# Reading a minibinder's interface with YjhB

The surface this binder covers is made mostly of loops, with a few strand and helix residues between them. It offers aromatic and aliphatic patches, several basic side chains, and exposed backbone for hydrogen bonding. It belongs to ADP-ribose pyrophosphatase YjhB, a NUDIX family protein from Anaeroplasma.

Target sequence: MNNVEYYQVYDQKLNKCDLKIARPNHIPNGYYFGIIDVITYNKRNQSFLITKRSKYKSSMPGYLEVTVGCMQYGEDPLDSAKRELKEETGIDGNFIKHYKTIVSYHAIAHTFTCVCDIDPDSILLQEGETEAYYWYKEKDFKSIWNSRLMTPVQKNRIEPNLENIILQIKEMCNE

Starting minibinder, 69 residues: DDEGDVIDPPEYADALDNMTAEQLLDEVREARRNPHASPKKKRQQVPIMREAAARKGPEVLAAFERLVR

The two are predicted to dock like this:
Amino acid sequence: MNNVEYYQVYDQKLNKCDLKIARPNHIPNGYYFGIIDVITYNKRNQSFLITKRSKYKSSMPGYLEVTVGCMQYGEDPLDSAKRELKEETGIDGNFIKHYKTIVSYHAIAHTFTCVCDIDPDSILLQEGETEAYYWYKEKDFKSIWNSRLMTPVQKNRIEPNLENIILQIKEMCNE
Amino acid sequence: DDEGDVIDPPEYADALDNMTAEQLLDEVREARRNPHASPKKKRQQVPIMREAAARKGPEVLAAFERLVR
Repeated sequence: MNNVEYYQVYDQKLNKCDLKIARPNHIPNGYYFGIIDVITYNKRNQSFLITKRSKYKSSMPGYLEVTVGCMQYGEDPLDSAKRELKEETGIDGNFIKHYKTIVSYHAIAHTFTCVCDIDPDSILLQEGETEAYYWYKEKDFKSIWNSRLMTPVQKNRIEPNLENIILQIKEMCNE
Repeated sequence: DDEGDVIDPPEYADALDNMTAEQLLDEVREARRNPHASPKKKRQQVPIMREAAARKGPEVLAAFERLVR
């Protein structure tokens, strides 16, 4: 493999740093890798996107999630969010906003909201990574976060802010 | 099978540490029973799970050790 992928690393002060660590190598204690989440709402069918992890994934196979991925070295969080959304779902992130950045145990997580207006059947899943997608109306979308179906890491990271995330999406829909 | 079955330890450790003790032990049971995971993947997971269980406390570590015995 000639195209080595590197983590975007943050130091103990939560600043991007020049430490280049090739995936999947160890990240030193006290340092963090960057990740992004994207909550996507489609105006066309008034629904939120949920995807199902492939049963062949190395961690949490078959769980439900919103778009998530690791930042590449040197990548801006917004560009990472657009790239991951496009790769996993085929959606162009033309209307995407930052919501919040939080510290995880080993990661810095940047959460974004996306509003699109697309054919609900136009999703192009990333082979080997994602095996299904679902569109949930707001009520069902809120309810799924209380279930055991969602990945625990995203549930714990996103659920406490879910109402405010939905409010941001509603504001984006009125812009 | 073997090429696509590589664990990303930083990602997995972060996921496990973000779990409650109950969620962690459920993940241990499910990961070990997963018919789609190779023996290599299962071996790679164990030390990461053990460290995560240890960080949650001696009772959680003991419960983990009973599950992987």

All structures and binding effects here come from computation, not measurement. Each step mutates the working design, meaning the best so far, and is compared with it.

## 1. E27→K

Binder E27, in helix 2, only brushes target M60 and Y63. The predicted call on E27→K: far worse.

The variant has no reliable placement on the target, so we cannot read new contacts. The light original contacts do not explain the loss, though charge reversal near a surface rich in basic residues may. We keep E27.

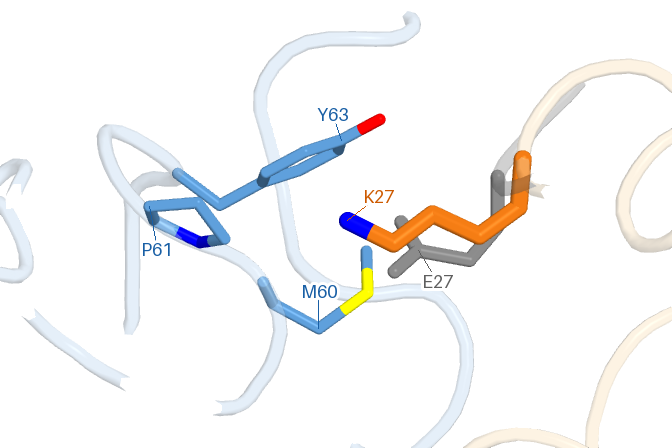
E27→K near target M60, P61 and Y63, with the old side chain gray, the new one orange and target residues blue. The close-ups each come from a single predicted structure, whose polar contacts are dashed; the text follows the consensus of the predictions, so the two can differ.

## 2. Y12→L

Binder Y12, in helix 1, rests against target S59. Following Y12→L, the binder is expected to hold the target about as tightly as the working design does.

Leucine still meets S59, while binder A15 gains contact with target M60 and binder N18 a hydrogen bond to target N156. The ring seems dispensable, but with no clear gain, Y12 stays.

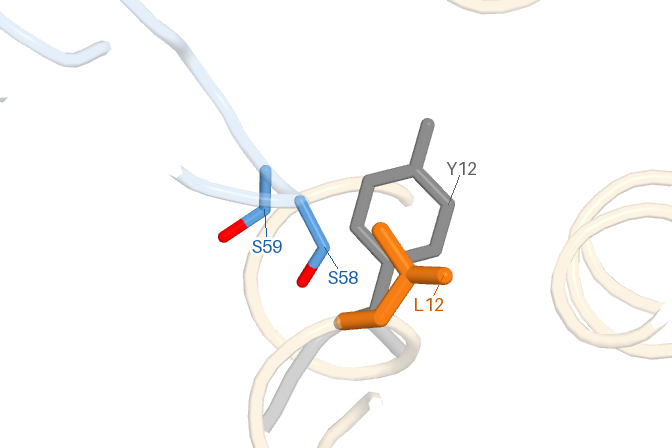
Y12→L beside target S58 and S59.

## 3. G4→I and D26→Q

Binder G4 is a loop residue with no lasting target contact; D26, in helix 2, forms a salt bridge with target R148. The binder is altered by G4→I and D26→Q, and its predicted grip loosens.

I4 finds no steady partner, and neutral Q26 only grazes R148. Hydrogen bonds from binder D14 to the target Y105 backbone and from binder N18 to target S104 also disappear. Losing the charge pair is a plausible cause, but is not isolated. Neither mutation is kept.

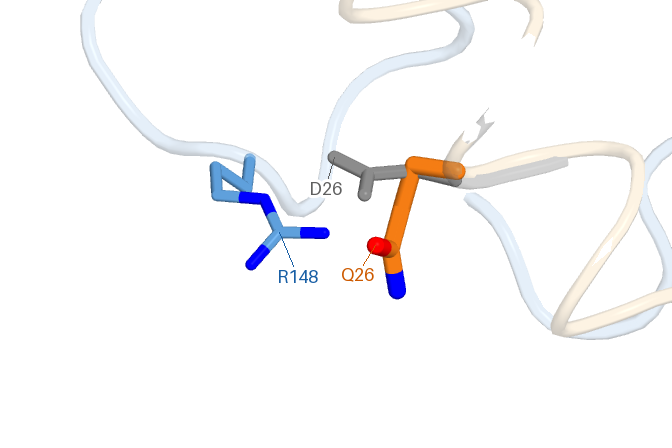
D26→Q beside target R148.

## 4. D17→K and N34→S

Binder D17, in helix 1, lies against target Y105 and H106 and hydrogen-bonds to the histidine. Binder N34, in a loop, lightly touches target K55 and P61. Modelled binding after D17→K and N34→S deteriorates sharply.

No dependable complex emerges. Lysine cannot accept a hydrogen bond as aspartate can, making position 17 the likelier culprit, although serine may contribute. We discard both.

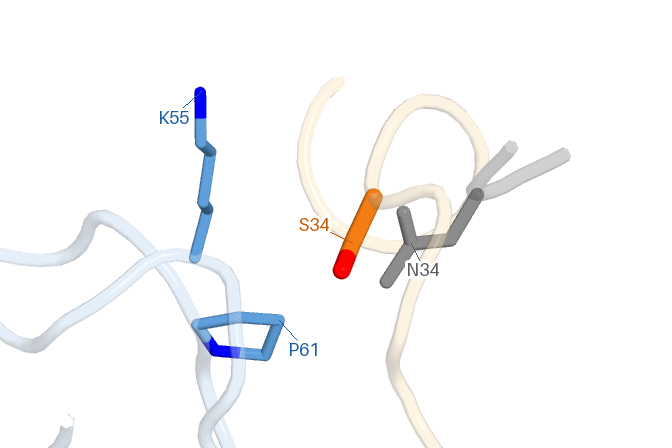
N34→S near target K55 and P61.

## 5. N34→D and K41→Q

Binder N34 skims target K55 and P61. Binder K41, in helix 3, leans on target S58 and hydrogen-bonds to the backbone of K57 and S58. The computed call on N34→D with K41→Q: worse.

Q41 keeps the S58 interactions but loses the bond to K57, and D34 grazes only P61. Binder D5 gains contact with target P24. Lysine's reach may suit this stretch of backbone better, though either mutation could be responsible. The working design stands.

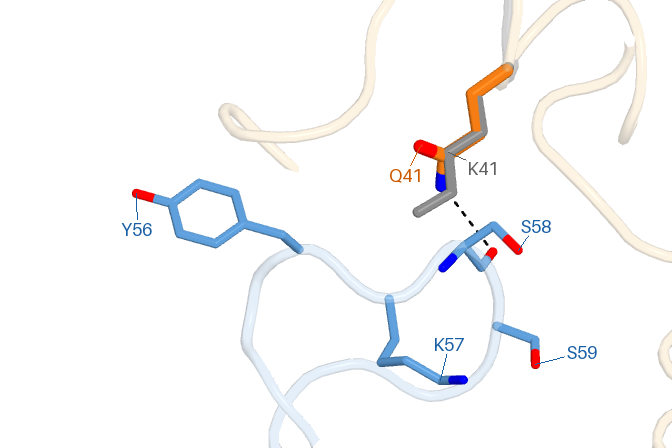
K41→Q beside target Y56, K57, S58 and S59.

## 6. E11→D and H36→F

Binder E11, in helix 1, pairs its charge with target R23, while the binder's loop residue H36 sits against target K55 and Y56. Following E11→D and H36→F, the binder is predicted to bind far less tightly.

Its position on the target becomes uncertain. Aspartate may be too short for the salt bridge, or phenylalanine may fit poorly where a polar ring sat. We keep neither.

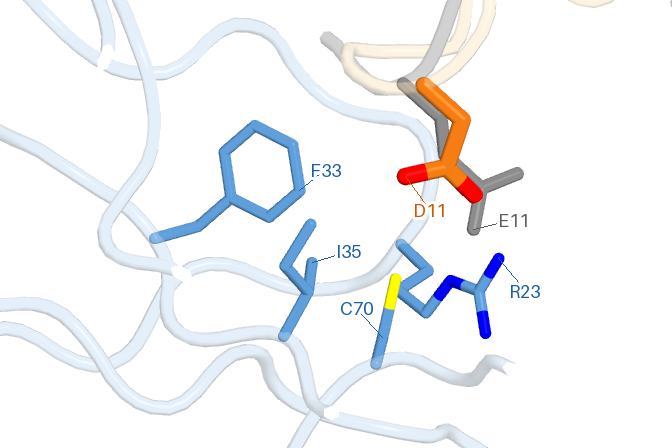
E11→D among target R23, F33, I35 and C70.

## 7. D14→N and T20→I

Binder D14, in helix 1, nestles against target F33 and H106, hydrogen-bonding to S104 and the backbone of Y105, H106 and A107. Binder T20, in a loop, just reaches target N156. The binder is altered by D14→N and T20→I, and its modelled grip loosens greatly.

There is no trustworthy bound structure. A carboxylate accepts hydrogen bonds through both oxygens, which suits a loop presenting backbone NH groups. Asparagine replaces one oxygen with a donor and probably disrupts this network, though I20 may share the blame. Both are dropped.

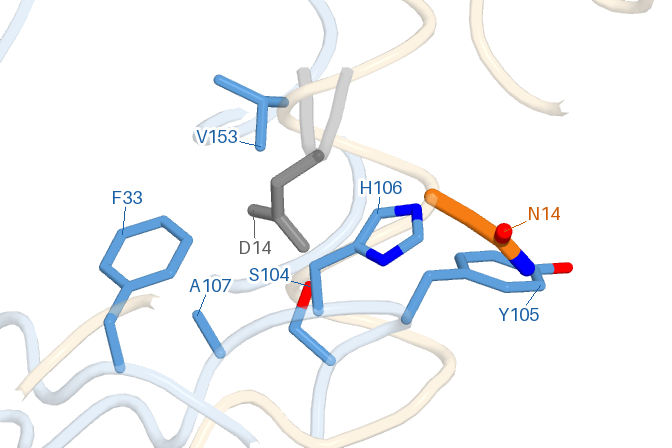
D14→N, overlaid on the working design's pose, with target F33, S104, Y105, H106 and A107.

## 8. D8→W and K41→T

Binder D8, just before helix 1, touches target Y7 and P24, hydrogen-bonds to Y7 and forms a salt bridge with R23. Binder K41 bonds to the backbone of target K57 and S58. Predicted binding after D8→W and K41→T falls steeply.

No bound arrangement is convincing. Tryptophan replaces a small charged group with bulk, and threonine lacks lysine's reach, so separate polar anchors may fail together. We retain D8 and K41.

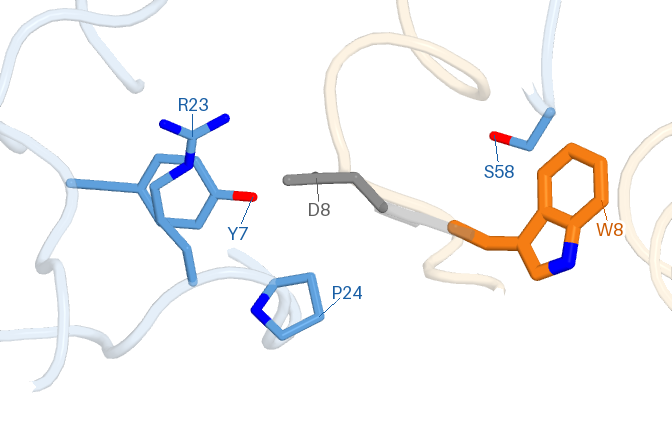
D8→W near target Y7, R23, P24 and S58.

## 9. A15→V and Q23→A

Binder A15, in helix 1, contacts target V153. Binder Q23, in helix 2, lies on target P152 and hydrogen-bonds to N156. The predicted call on A15→V with Q23→A: far worse.

The variant cannot be placed with confidence. Branched valine may crowd a snug site and favors helices less, while alanine cannot make glutamine's hydrogen bond. We cannot separate these effects, and neither mutation goes forward.

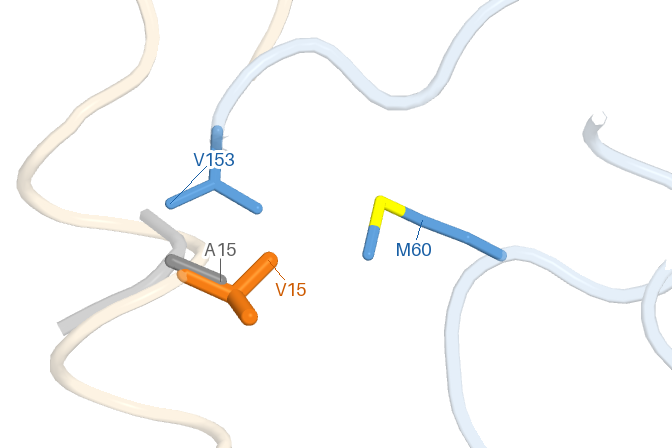
A15→V beside target M60 and V153.

## 10. A37→L

Binder A37 sits in a loop without a persistent target partner. Following A37→L, the binder is expected to bind about as tightly as the working design.

Leucine now reaches target S58. A hydrophobic touch on a small polar residue apparently adds little from this position, so A37 remains.

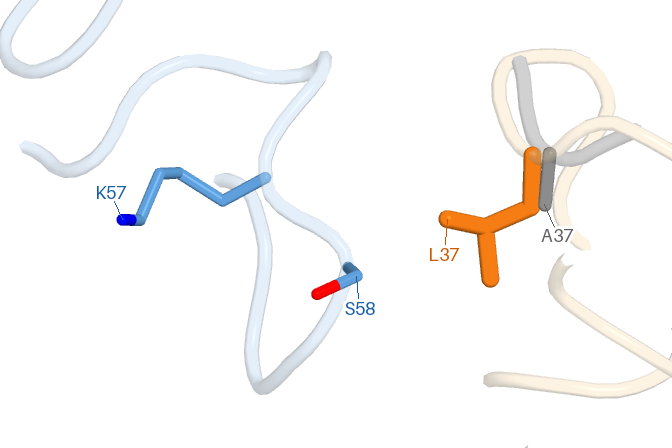
A37→L near target K57 and S58.

## 11. D17→K and N34→L

Recall that binder D17 contacts target Y105 and hydrogen-bonds to H106, while binder N34 brushes target K55 and P61. The binder is altered by D17→K and N34→L, and its computed grip becomes much weaker.

The complex is too uncertain to inspect. Sharing D17→K with step 4 strengthens the suspicion against lysine, but both variants also remove N34, so the case stays open. We discard the pair.

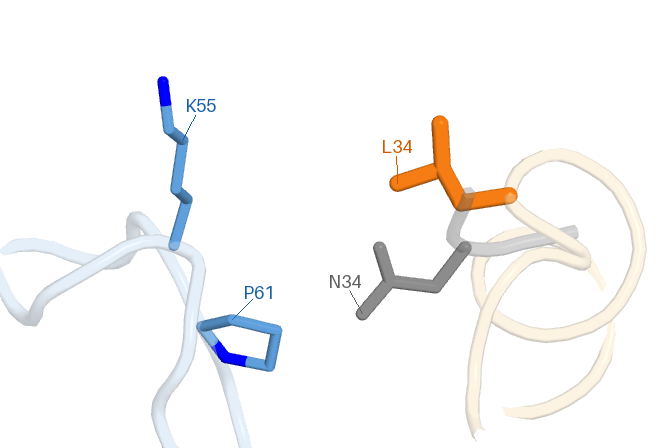
N34→L, overlaid on the working design's pose, near target K55 and P61.

## 12. P10→L and D14→L

Binder P10, early in helix 1, fits against target Y7, I27 and F33. Binder D14 bonds to the target segment from S104 to A107. Modelled binding after P10→L and D14→L deteriorates severely.

No reliable contacts can be read. Leucine's side chain cannot supply aspartate's hydrogen bonds, and replacing proline's compact ring may also disturb the hydrophobic fit. Neither mutation is kept.

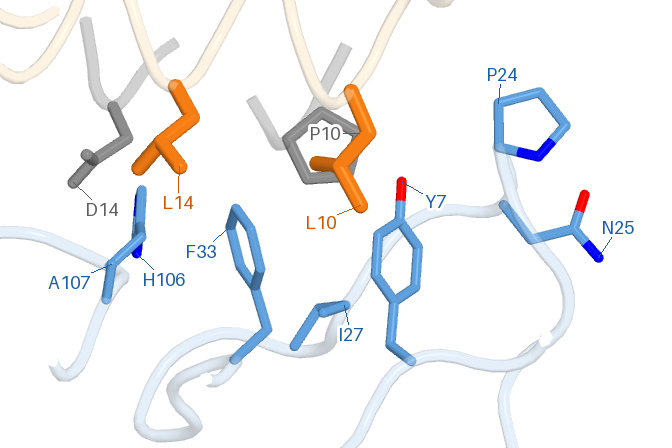
P10→L and D14→L with target Y7, I27, F33, H106 and A107.

## 13. V6→T and N18→H

The binder's loop residue V6 grazes target P24 and S58. Binder N18, in helix 1, contacts target Y105 and V153, hydrogen-bonds to S104, and bonds through its backbone to N156. The predicted call on V6→T with N18→H: better. Both enter the working design.

T6 touches as lightly as valine did. H18 gives up the S104 bond, keeps the other interactions and adds packing against N156. Binder A13 now meets target H106, while the binder loses E11's salt bridge to target R23, D14's bond to the target Y105 backbone and Q23's contact with target P152. The histidine ring may fill its site more fully, but the mutations are not tested apart.

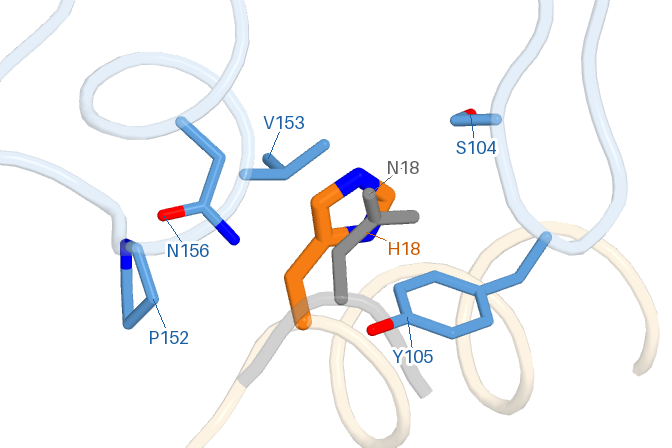
N18→H among target S104, Y105, P152, V153 and N156.

## 14. D8→Y and Y12→P

Binder D8 hydrogen-bonds to target Y7 and pairs with R23; binder Y12 rests on target S59. Following D8→Y and Y12→P, the binder is predicted to hold the target far less tightly.

No well-defined complex results. Tyrosine forfeits the salt bridge, echoing step 8, and proline removes a backbone NH and may distort helix 1. Either could account for the loss, and both are dropped.

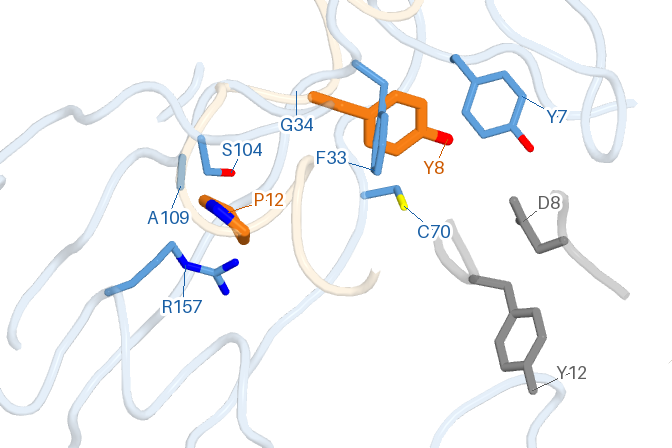
D8→Y and Y12→P, overlaid on the working design's pose, with target Y7, F33, C70, S104 and R157.

## 15. Q45→I

In the working design, binder Q45 in helix 3 makes only glancing contact with target S58. The binder is altered by Q45→I, and its predicted grip tightens. We carry I45 forward.

Isoleucine settles against S58. Binder D5 gains packing and a salt bridge with target K57, plus a hydrogen bond to the S58 backbone. Binder I7 leaves S58, and binder A13 leaves target H106. This mutation earns the credit alone, though the benefit may come partly through rearrangement of the binder's N-terminal loop.

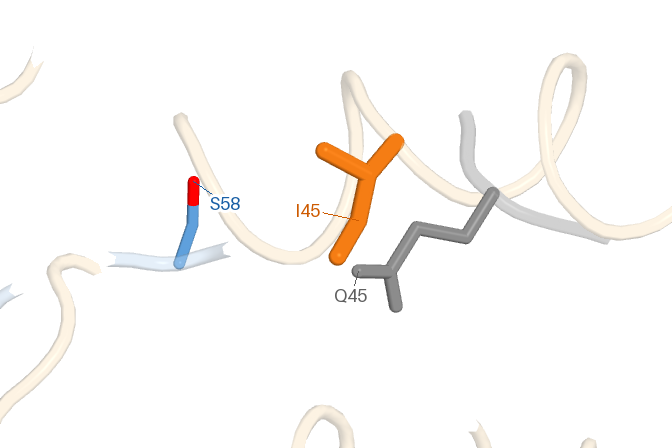
Q45→I beside target S58.

## 16. D14→L

Binder D14 now contacts target F33 and H106, hydrogen-bonds to S104 and the backbone of Y105 and H106, and forms a salt bridge with R157. Computed binding after D14→L deteriorates greatly.

The variant has no dependable placement, and here position 14 is isolated. Together with steps 7 and 12, this suggests that the site needs the carboxylate's charge and hydrogen bonding. D14 stays.

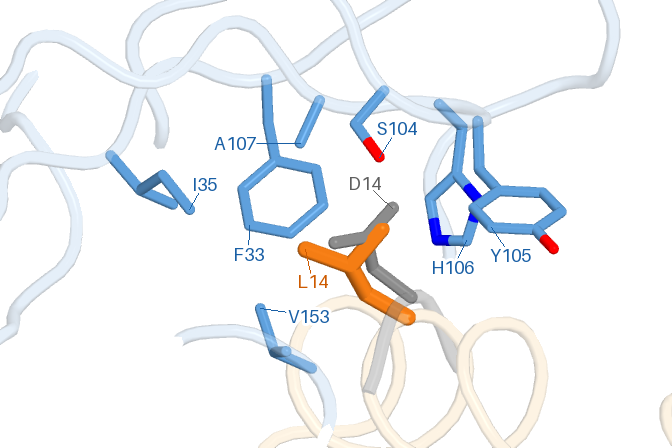
D14→L among target F33, S104, Y105, H106 and A107.

## What this target wants

The best design carries V6→T, N18→H and Q45→I. It is predicted to bind far better than the start, with a confidently modelled interface.

Final sequence: DDEGDTIDPPEYADALDHMTAEQLLDEVREARRNPHASPKKKRQIVPIMREAAARKGPEVLAAFERLVR

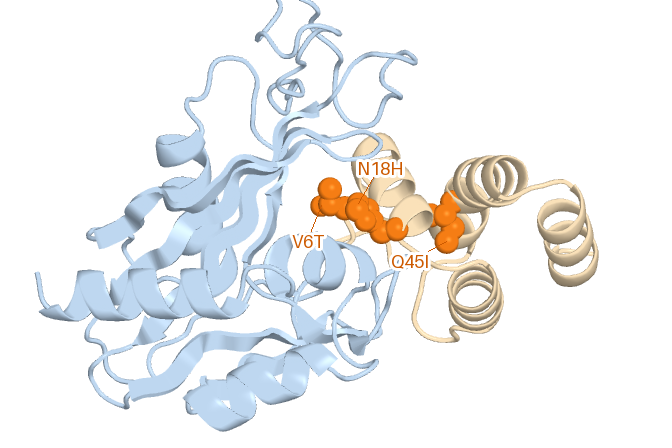
The final complex, with the target pale blue, the binder pale orange and side chains that differ from the start as orange spheres.

The predictions favor an interface built around binder helix 1, most clearly an aspartate at 14 facing target S104 to H106 and R157. Paired mutations suggest, less firmly, keeping binder D8 for target Y7 and R23, binder D17 for target H106, and the binder's compact P10 and A15 against hydrophobic patches. Histidine at 18, against target Y105 and V153, is favored in company with threonine at 6.

Along the target loop from K55 to P61, the predictions favor isoleucine at binder position 45, accompanied by binder D5 pairing with target K57. They also favor glutamate at 27, which ends up hydrogen-bonded to the target M60 backbone. Binder positions 12 and 37 tolerate leucine without clear gain.

Above all, avoid leucine at 14 and lysine at 27. More broadly, be wary of removing the binder's interface acids: every variant that replaces one with a neutral or basic residue is predicted to bind less well.